Q: Which surface of the target does this antibody cover?

A: The target is an AlpA family transcriptional regulator from Cardiobacterium hominis, and the antibody Fv covers a loop rich in proline, along with the helices beside it. All structures and binding changes here are computed predictions, not laboratory measurements.

Q: The target sequence is: MIRNISRKEFAARAGLSLRTFDQMIANGQVPTGRKIGSRRFWLEPVVDAWIIRAAGHPYPAPELPEALQAELDDALKNLREAPRDNQPMPA

The starting antibody is: VH: EVQLQQPGPVLVKPGASVRMSCKASGYTFTNYYMNWVKQSHGKSLEWIGIIRPKGGITKYNQKFKGKATLTVDTSSSTAYMELNSLTSEDSAVYYCTRDLIRGIVKYGLDYWGQGTSVTVSS VL: DVVLTQTPLSLPVNIGDQASISCKSTKSLVNIFGQNLLDWYLQKPGQSPQLLIYLASNRASGVPDRFSGSGSGTDFTLKISRVEAEDLGVYYCFQNFGDMTFGSGTKLEIK

The predicted pose of the binder on its target:
Amino acid sequence: MIRNISRKEFAARAGLSLRTFDQMIANGQVPTGRKIGSRRFWLEPVVDAWIIRAAGHPYPAPELPEALQAELDDALKNLREAPRDNQPMPA
Amino acid sequence: EVQLQQPGPVLVKPGASVRMSCKASGYTFTNYYMNWVKQSHGKSLEWIGIIRPKGGITKYNQKFKGKATLTVDTSSSTAYMELNSLTSEDSAVYYCTRDLIRGIVKYGLDYWGQGTSVTVSS
Amino acid sequence: DVVLTQTPLSLPVNIGDQASISCKSTKSLVNIFGQNLLDWYLQKPGQSPQLLIYLASNRASGVPDRFSGSGSGTDFTLKISRVEAEDLGVYYCFQNFGDMTFGSGTKLEIK
């Protein structure tokens, strides 16, 4: 079963403050997810894969469909290319 | 208290397979990755592979692909490693070790089993 | 493939001496959050390895403050300010950025 993960829960799972996580969303450093009205949510495998790949961990992560993998790759590219002063800090 | 229990020494013949256990207690098994590490006599430590108990997803050191198979039984909080087609080069101590990661922060391999000594001889 | 080279391979000391162990990586271990994905482990004689330092410089729970880790990128150092008998054994660095790799080990032993 695949869960939908809220903004608050995603940040908590990542060990990031909601403020830092919102800044990362604004900077395109988090996968786009699905937006319905003002709410944004993510499929759980996307959340897991982002957390594992963002820190450079060599851990096994769920495989993603091509479109979701592309969203993840774009977010990770933006994160890697951010200026040093704008790098997110762990919570 | 966190404990990882591994069986005592085993003696096996070349060409056979061996399956060893790592019984976890004192923590929620499905919340932590489990690694396996080989240590041959007089040599450094070699990482074999890692398993995510939630979903049973694995990643192997390329050197051990086809040699080692990692599985878990979440109902018994036990991780397993099977080594096939044993040769004298497989004689070593094999450790299981818990991998503590929380979100994007890795806190290290914080608990280790006592190791299972495998001796392959004819 | 990441290779970790430790120096020295053997480090004879007297109790109370300062000890310093080097670990050099063929590849930068800094991730995009600025974390250095390098750990230090001690394996005492007849025992399993135990975690000393994670993320290059953080002491694990219960590790005395005479142990300190430093370095960034490719060059890392473990220092013991005053060696005690319980510190004897083999020290391994470990990287967890690419494929997981242990260093060759440094044996800390009494002179």
């Amino acid at each position: 079963m695949i869960r939908n993960i809220s903004r608050k829960e995603f940040a908590a799972r990542a060990g990031l403050s909601l403020r830092t996580f919102d800044q990362m969303i604004a900077n395109g450093q988090v996968p786009t997810g699905r937006k319905i009205g003002s709410r944004r949510f993510w499929l759980e495998p996307v959340v897991d894969a982002w957390i594992i790949r963002a820190a450079g961990h060599p851990y096994p992560a769920p495989e993603l469909p091509e479109a979701l993998q592309a969203e993840l790759d774009d977010a990770l590219k933006n994160l890697r290319e951010a200026p040093r002063d704008n790098q997110p800090m762990p919570a | 208290e966190v404990q990882l229990q591994q069986p005592g020494p085993v003696l096996v013949k070349p060409g056979a397979s061996v399956r060893m256990s790592c019984k976890a207690s004192g923590y929620t098994f499905t919340n932590y990755y489990m690694n396996w590490v080989k240590q041959s006599h007089g040599k450094s430590l070699e990482w074999i592979g890692i398993i995510r108990p939630k979903g049973g997803i694995t990643k192997y050191n390329q050197k051990f692909k086809g040699k080692a198979t990692l599985t878990v039984d979440t109902s018994s909080s036990t991780a397993y490693m099977e080594l096939n087609s044993l040769t004298s080069e497989d004689s070593a101590v094999y450790y299981c070790t818990r991998d503590l990661i929380r979100g994007i922060v890795k806190y290290g391999l914080d608990y280790w089993g006592q190791g299972t000594s495998v001796t392959v001889s004819s | 493939d990441v290779v970790l080279t430790q120096t020295p391979l053997s480090l004879p000391v007297n109790i109370g001496d300062q000890a310093s162990i080097s670990c050099k990586s063929t590849k930068s271990l800094v991730n995009i959050f600025g974390q250095n994905l390098l750990d230090w482990y001690l394996q005492k004689p007849g025992q399993s390895p135990q975690l000393l330092i994670y993320l290059a410089s953080n002491r694990a729970s219960g590790v005395p403050d005479r142990f300190s880790g430093s370095g960034s990128g490719t060059d890392f150092t473990l220092k013991i300010s005053r060696v005690e008998a319980e510190d004897l054994g083999v020290y391994y660095c470990f990287q967890n950025f690419g494929d997981m790799t242990f260093g060759s080990g440094t044996k800390l032993e009494i002179k």

How are residues named?

A: H: and L: mark the antibody's heavy and light chains, and target residues have no prefix. Numbering is sequential along each chain. Each round is compared with the reference, the best design so far.

Q: Round 1 is H:T58→K + H:G103→D + L:G98→D. The originals only graze the target, at P60, around A14 and at P58. What happens?

A: The variant scores below the reference. H:K58 still grazes P60, neither aspartate finds a steady partner, and H:I104 loses its backbone hydrogen bond with A14. The loops may need glycine's flexibility.

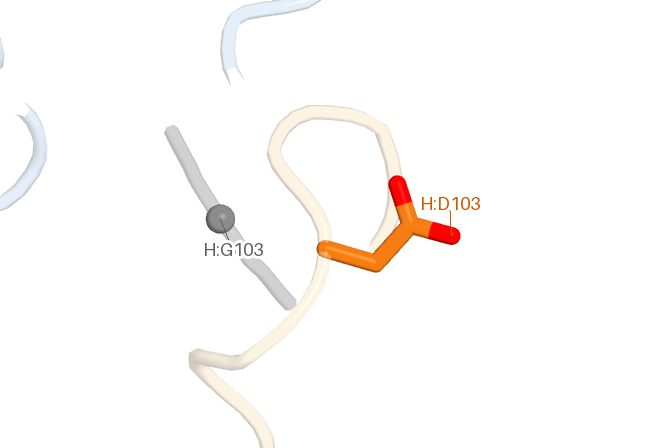
H:G103→D, with the old binder laid onto the new pose, the old side chain gray and the new orange; target residues, otherwise blue, are too distant to draw. The close-ups each come from a single predicted structure, whose polar contacts are dashed; the description keeps to bonds found in a majority of the models.

Q: Round 2 is H:I50→V + H:V105→R + L:G34→R. H:I50 rests against Y59 and P60, H:V105 brushes P90, and L:G34 has no steady partner.

A: This is expected to be a much stronger binder and becomes the reference. H:V50 keeps Y59, H:R105 holds nothing, and L:R34 reaches M89, though near the similarly charged R84. L:F33 gains L16 and W50, so better hydrophobic burial may contribute, but no single mutation can be credited.

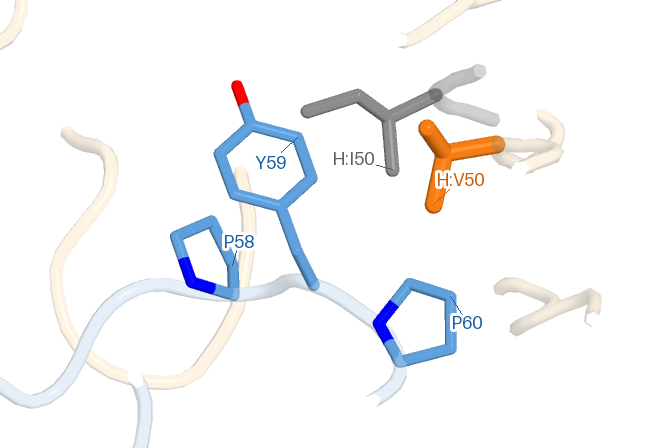
H:I50→V beside target P58, Y59 and P60.

Q: Round 3 is H:Y33→A + H:G108→L + L:R34→G. The tyrosine lies against Y59 and P60, the glycine makes no lasting contact, and the arginine meets M89.

A: It scores far below the reference, and the antibody cannot be placed reliably. Losing the aromatic ring or crowding CDR-H3 with leucine could be responsible.

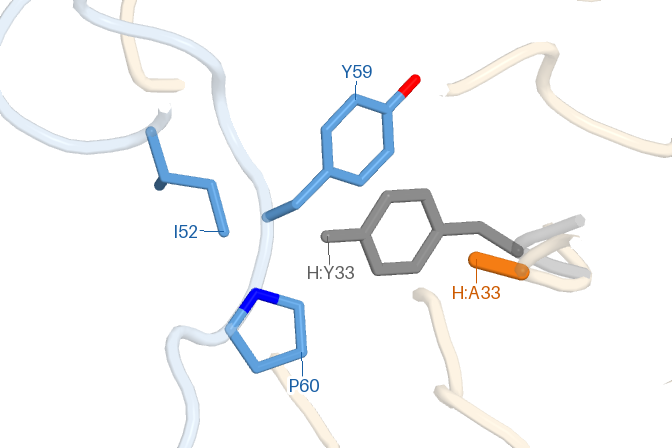
H:Y33→A laid onto the earlier pose, with target I52, Y59 and P60.

Q: What about round 4, H:I104→L + L:I32→F + L:F97→L? H:I104 sits against A14, I51 and A55, L:I32 against L79, and L:F97 against G56.

A: A much weaker binder is expected. H:L104 and L:F32 spread over more of the target and L:L97 keeps G56, but L:F33 loses L16, W50 and A55. H:L104 now touches those residues, suggesting competition for one patch.

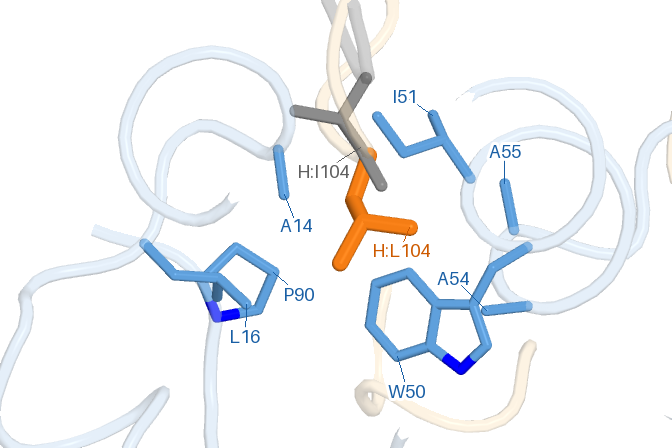
H:I104→L among target A14, L16, W50, I51, A54 and A55.

Q: Round 5 is L:D99→N alone, at a residue that just skims P58.

A: It scores far below the reference. Asparagine skims P58 too, and H:K59 loses P60. These contacts do not explain so large a drop.

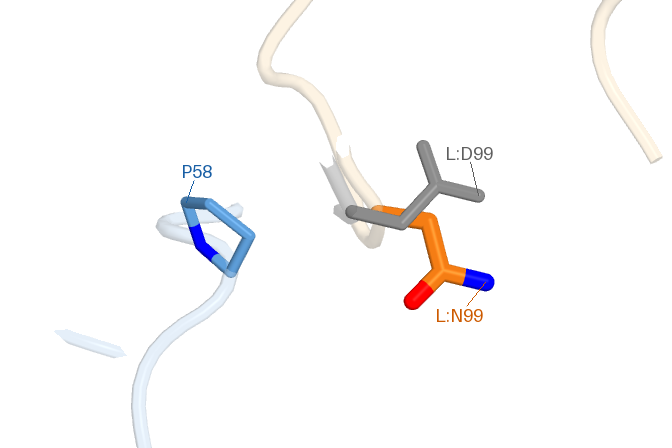
L:D99→N near target P58.

Q: Round 6 is H:R52→V + H:I57→L + L:N96→S. The arginine forms a salt bridge with D48, while the others touch P60 and P58.

A: This scores above the reference and replaces it. H:V52 joins H:L57 on P60, while L:S96 lightly touches G56 and P58. Nonpolar cover for the proline ring may outweigh an exposed salt bridge, though the three effects cannot be separated.

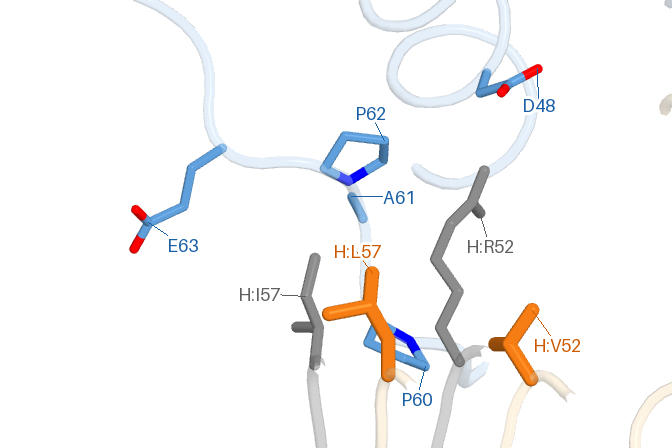
H:R52→V + H:I57→L with target D48, P60, A61 and P62.

Q: Round 7, L:S96→L, enlarges that serine at the edge of G56 and P58.

A: The result is expected to be a weaker binder. Leucine presses on P58, but H:G103 loses its backbone hydrogen bond to H57. The extra bulk may nudge the target loop.

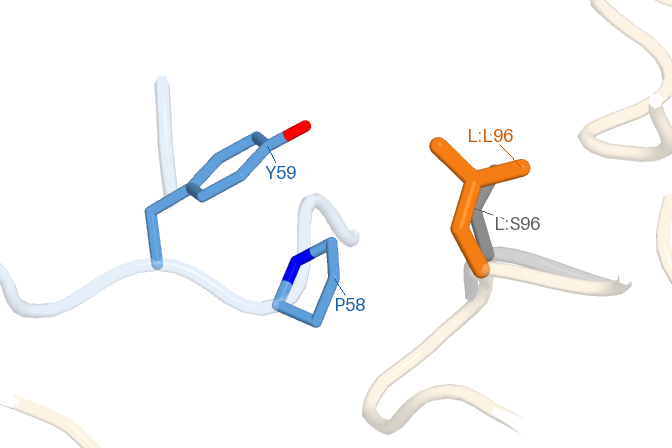
L:S96→L beside target P58 and Y59.

Q: Round 8 is L:F33→Y. This ring contacts L16, M24, A54, A55 and P88.

A: Tyrosine scores far below the reference. It keeps most of those neighbors but trades M24 for P90, and the bond from H:G103 to H57 disappears. A hydroxyl probably fits poorly in such nonpolar surroundings.

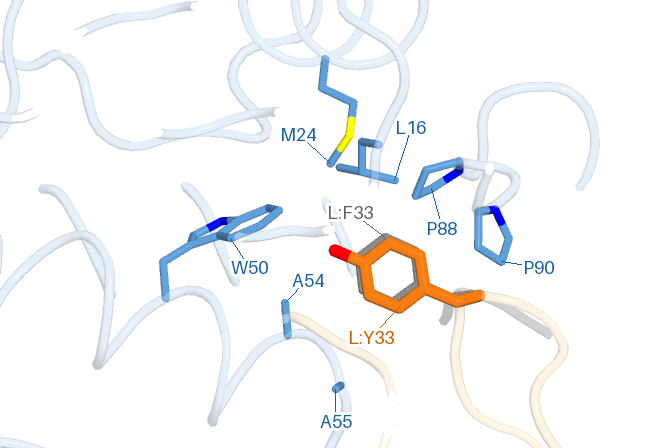
L:F33→Y among target L16, M24, W50, A54, A55 and P88.

Q: Round 9 is H:D99→Y + L:R34→V + L:D99→E. H:D99 hydrogen-bonds to Y59, L:R34 now only brushes Q87 through M89, and L:D99 skims P58.

A: This is expected to bind much more weakly. H:Y99 has no steady contact, L:V34 meets P88, and L:E99 stays peripheral. Losing the Y59 bond is a plausible cause, although L:F33 also gives up M24 and P88.

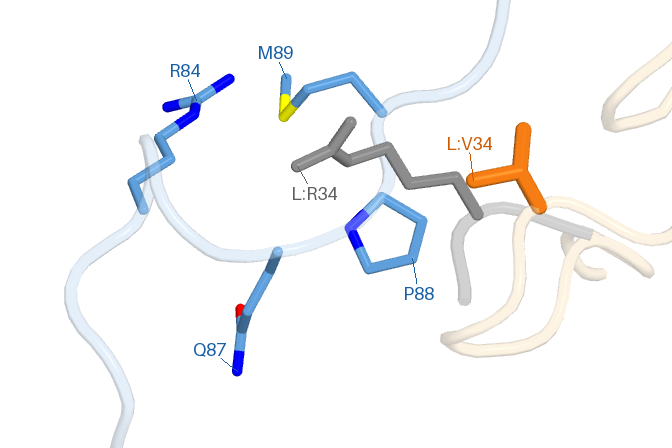
L:R34→V near target R84, Q87, P88 and M89.

Q: Round 10 is L:I32→S, where isoleucine touches L79, Q87 and P88.

A: Serine scores above the reference and is carried forward. It keeps only L79, while L:F33 gains L79 and the H:I104 backbone bonds to H57. A smaller neighbor may let the phenylalanine settle better.

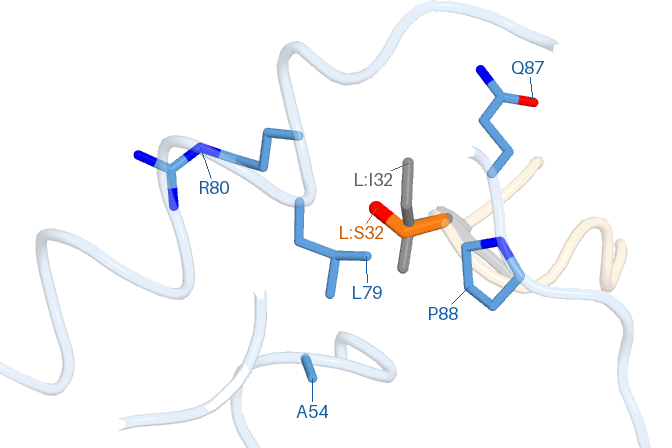
L:I32→S with target L79, R80, Q87 and P88.

Q: In round 11, L:N31→D changes a residue that hydrogen-bonds to the A55 backbone.

A: A weaker binder is predicted. Aspartate only grazes A55, and L:F33 loses W50. Asparagine's amide can donate a hydrogen bond to a backbone carbonyl and a carboxylate cannot, which likely explains it.

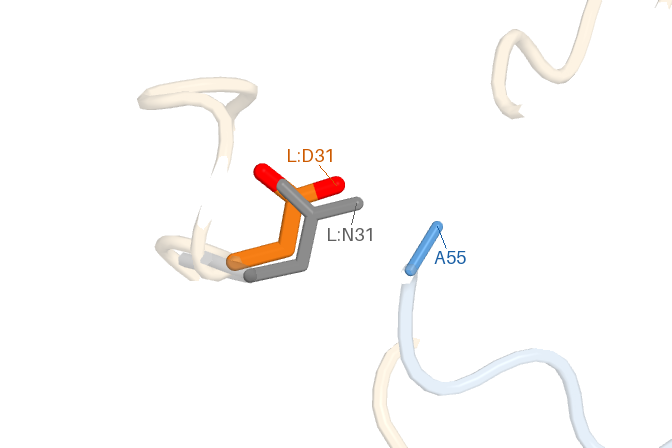
L:N31→D beside target A55.

Q: Round 12 is H:D99→L + L:F33→S + L:D99→Y. These respectively bond to Y59, fill the patch around W50 and skim P58.

A: The design scores far below the reference. The antibody shifts, none of the new residues holds a contact, and CDR-H2 loses its grip on P60. Two anchors have probably gone at once.

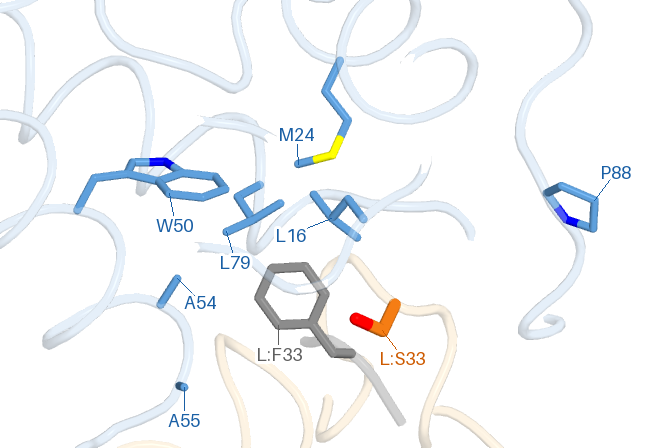
L:F33→S among target L16, M24, W50, L79 and P88.

Q: Round 13 is H:V50→A + L:R34→G + L:F97→Y. The valine touches Y59, the arginine M89 and the R84 backbone, and the phenylalanine G56.

A: It scores about level with the reference, which stays. H:A50 and L:Y97 keep the same partners, L:G34 has none, and H:N35 gains a hydrogen bond to Y59. The mutations may be individually mild or may cancel out.

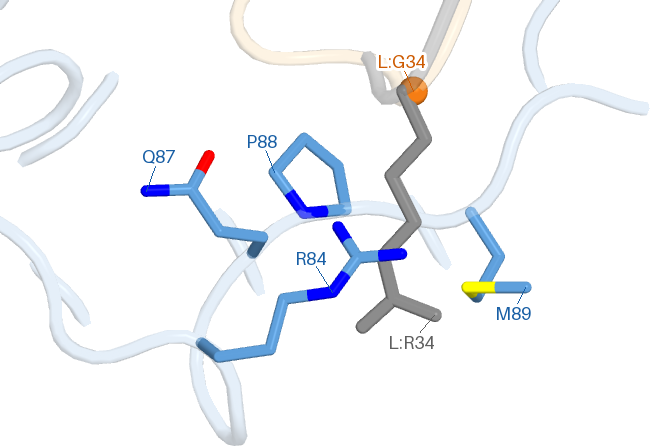
L:R34→G near target R84, Q87, P88 and M89.

Q: Round 14 is L:M100→R. Methionine lies against P58 and Y59.

A: Arginine is expected to make a much weaker binder. It keeps Y59 but loses P58, and both H:I101 and H:G103 let go of H57. A charge probably suits this spot between two rings poorly.

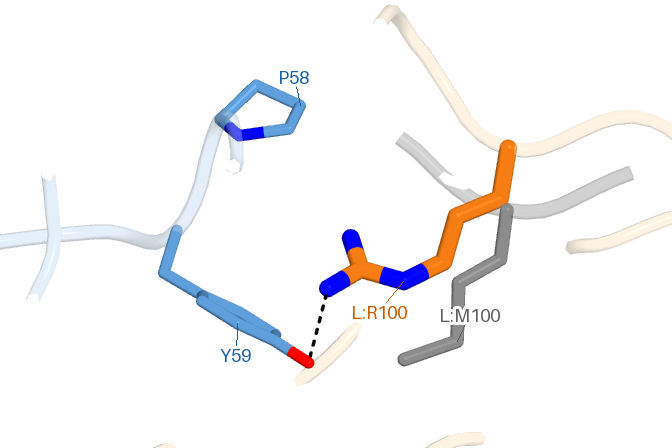
L:M100→R beside target P58 and Y59.

Q: Round 15 takes L:R34→G by itself. Do the arginine's contacts with M89 and the R84 backbone matter?

A: Predicted binding is essentially unchanged, and the reference keeps arginine. Glycine makes no steady contact, so those interactions seem dispensable, perhaps because repulsion from R84 offsets them.

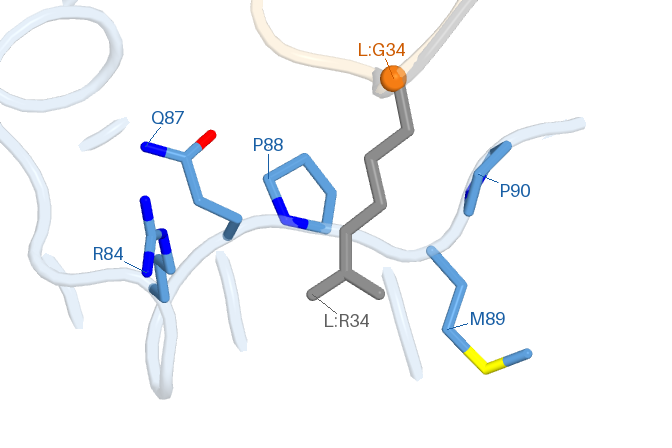
L:R34→G with target R84 and Q87 through P90.

Q: Round 16 is H:Y33→V + H:L57→Y + H:D99→N. H:Y33 and H:D99 hold Y59, and H:L57 covers P60.

A: It scores far below the reference. H:V33 and H:Y57 hardly reach their partners, and H:N99 loses Y59. A loosened hold on Y59 and P60 is the likely cause, with each mutation's share unknown.

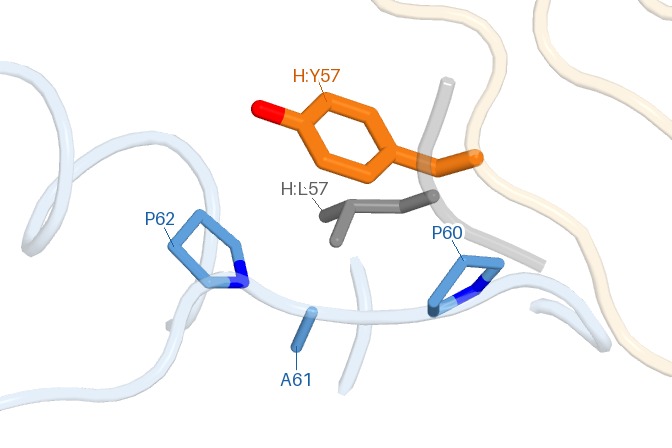
H:L57→Y beside target P60, A61 and P62.

Q: Round 17 is H:I101→Y + L:S32→I + L:M100→Y. H:I101 meets H57 and Y59, L:S32 meets L79, and L:M100 spans P58 and Y59.

A: Binding is expected to be much weaker. H:Y101 and L:I32 retain those contacts, but L:Y100, H:K59 and H:K106 lose Y59. The new rings may crowd the target loop, and isoleucine was already less favored than serine at L:32.

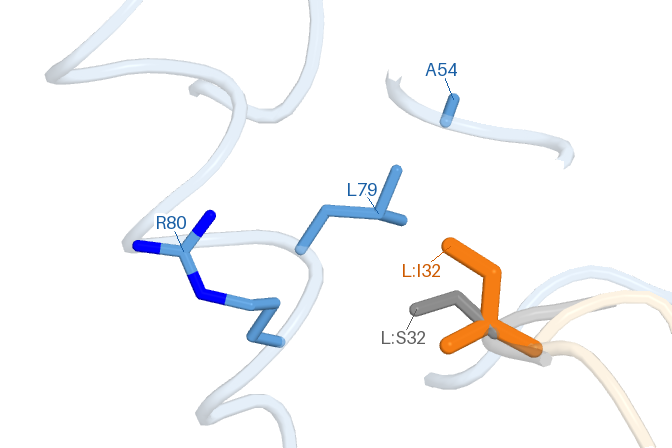
L:S32→I near target A54, L79 and R80.

Q: Round 18 is H:L57→K + L:R34→G + L:S96→L. The leucine touches P60, the arginine R84 and M89, and the serine now P58.

A: This scores below the reference. H:K57 keeps P60, L:L96 keeps P58, and L:G34 has no partner. H:G103 loses its bond to H57, as with L:S96→L alone, so that mutation may contribute again.

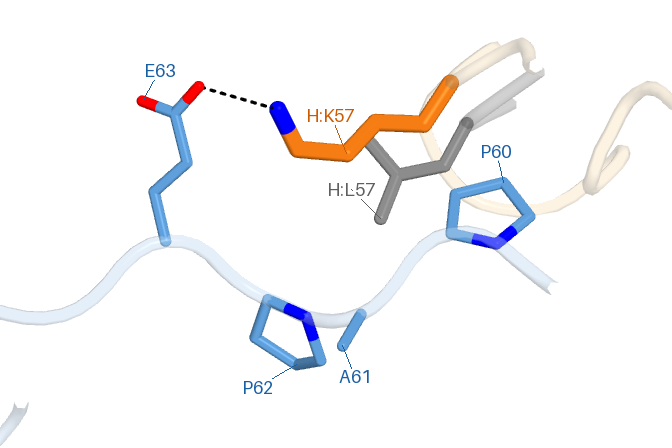
H:L57→K with target P60 through E63.

Q: Which design comes out best overall?

A: The one from round 10, which is expected to be a much stronger binder than the start and has a confidently predicted interface. It carries H:I50→V + H:R52→V + H:I57→L + H:V105→R + L:I32→S + L:G34→R + L:N96→S.

Its sequence is: VH: EVQLQQPGPVLVKPGASVRMSCKASGYTFTNYYMNWVKQSHGKSLEWIGVIVPKGGLTKYNQKFKGKATLTVDTSSSTAYMELNSLTSEDSAVYYCTRDLIRGIRKYGLDYWGQGTSVTVSS VL: DVVLTQTPLSLPVNIGDQASISCKSTKSLVNSFRQNLLDWYLQKPGQSPQLLIYLASNRASGVPDRFSGSGSGTDFTLKISRVEAEDLGVYYCFQSFGDMTFGSGTKLEIK

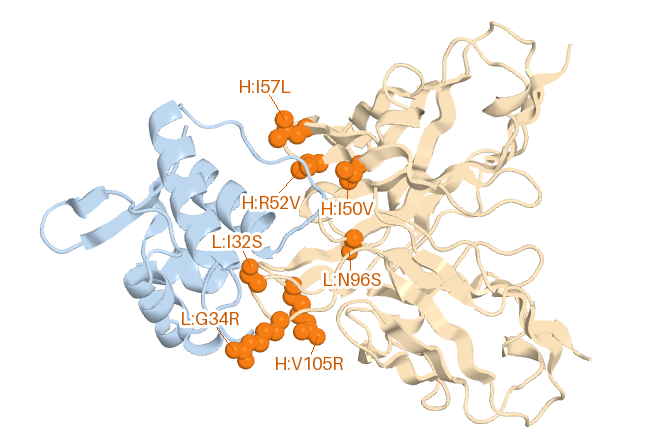
The final complex, with the target pale blue, the binder pale orange and side chains changed from the start as orange spheres.

Q: What does this target want from a binder?

A: The predictions favor a close, largely nonpolar fit around H57 through P60. H:Y33, H:V50, H:I101 and L:M100 surround Y59, H:D99 hydrogen-bonds to it, and aliphatic H:V52 and H:L57 cover P60, though the heavy-chain preferences rest on combined mutations. On the neighboring hydrophobic patch, they favor phenylalanine at L:33, a small residue at L:32 and an amide at L:31 for the A55 backbone.

They disfavor a hydroxyl on the L:33 ring, arginine at L:100, leucine's bulk at L:96 and replacement of L:D99, despite its faint contact. Added contacts are no guide on their own, since arginine and glycine score alike at L:34.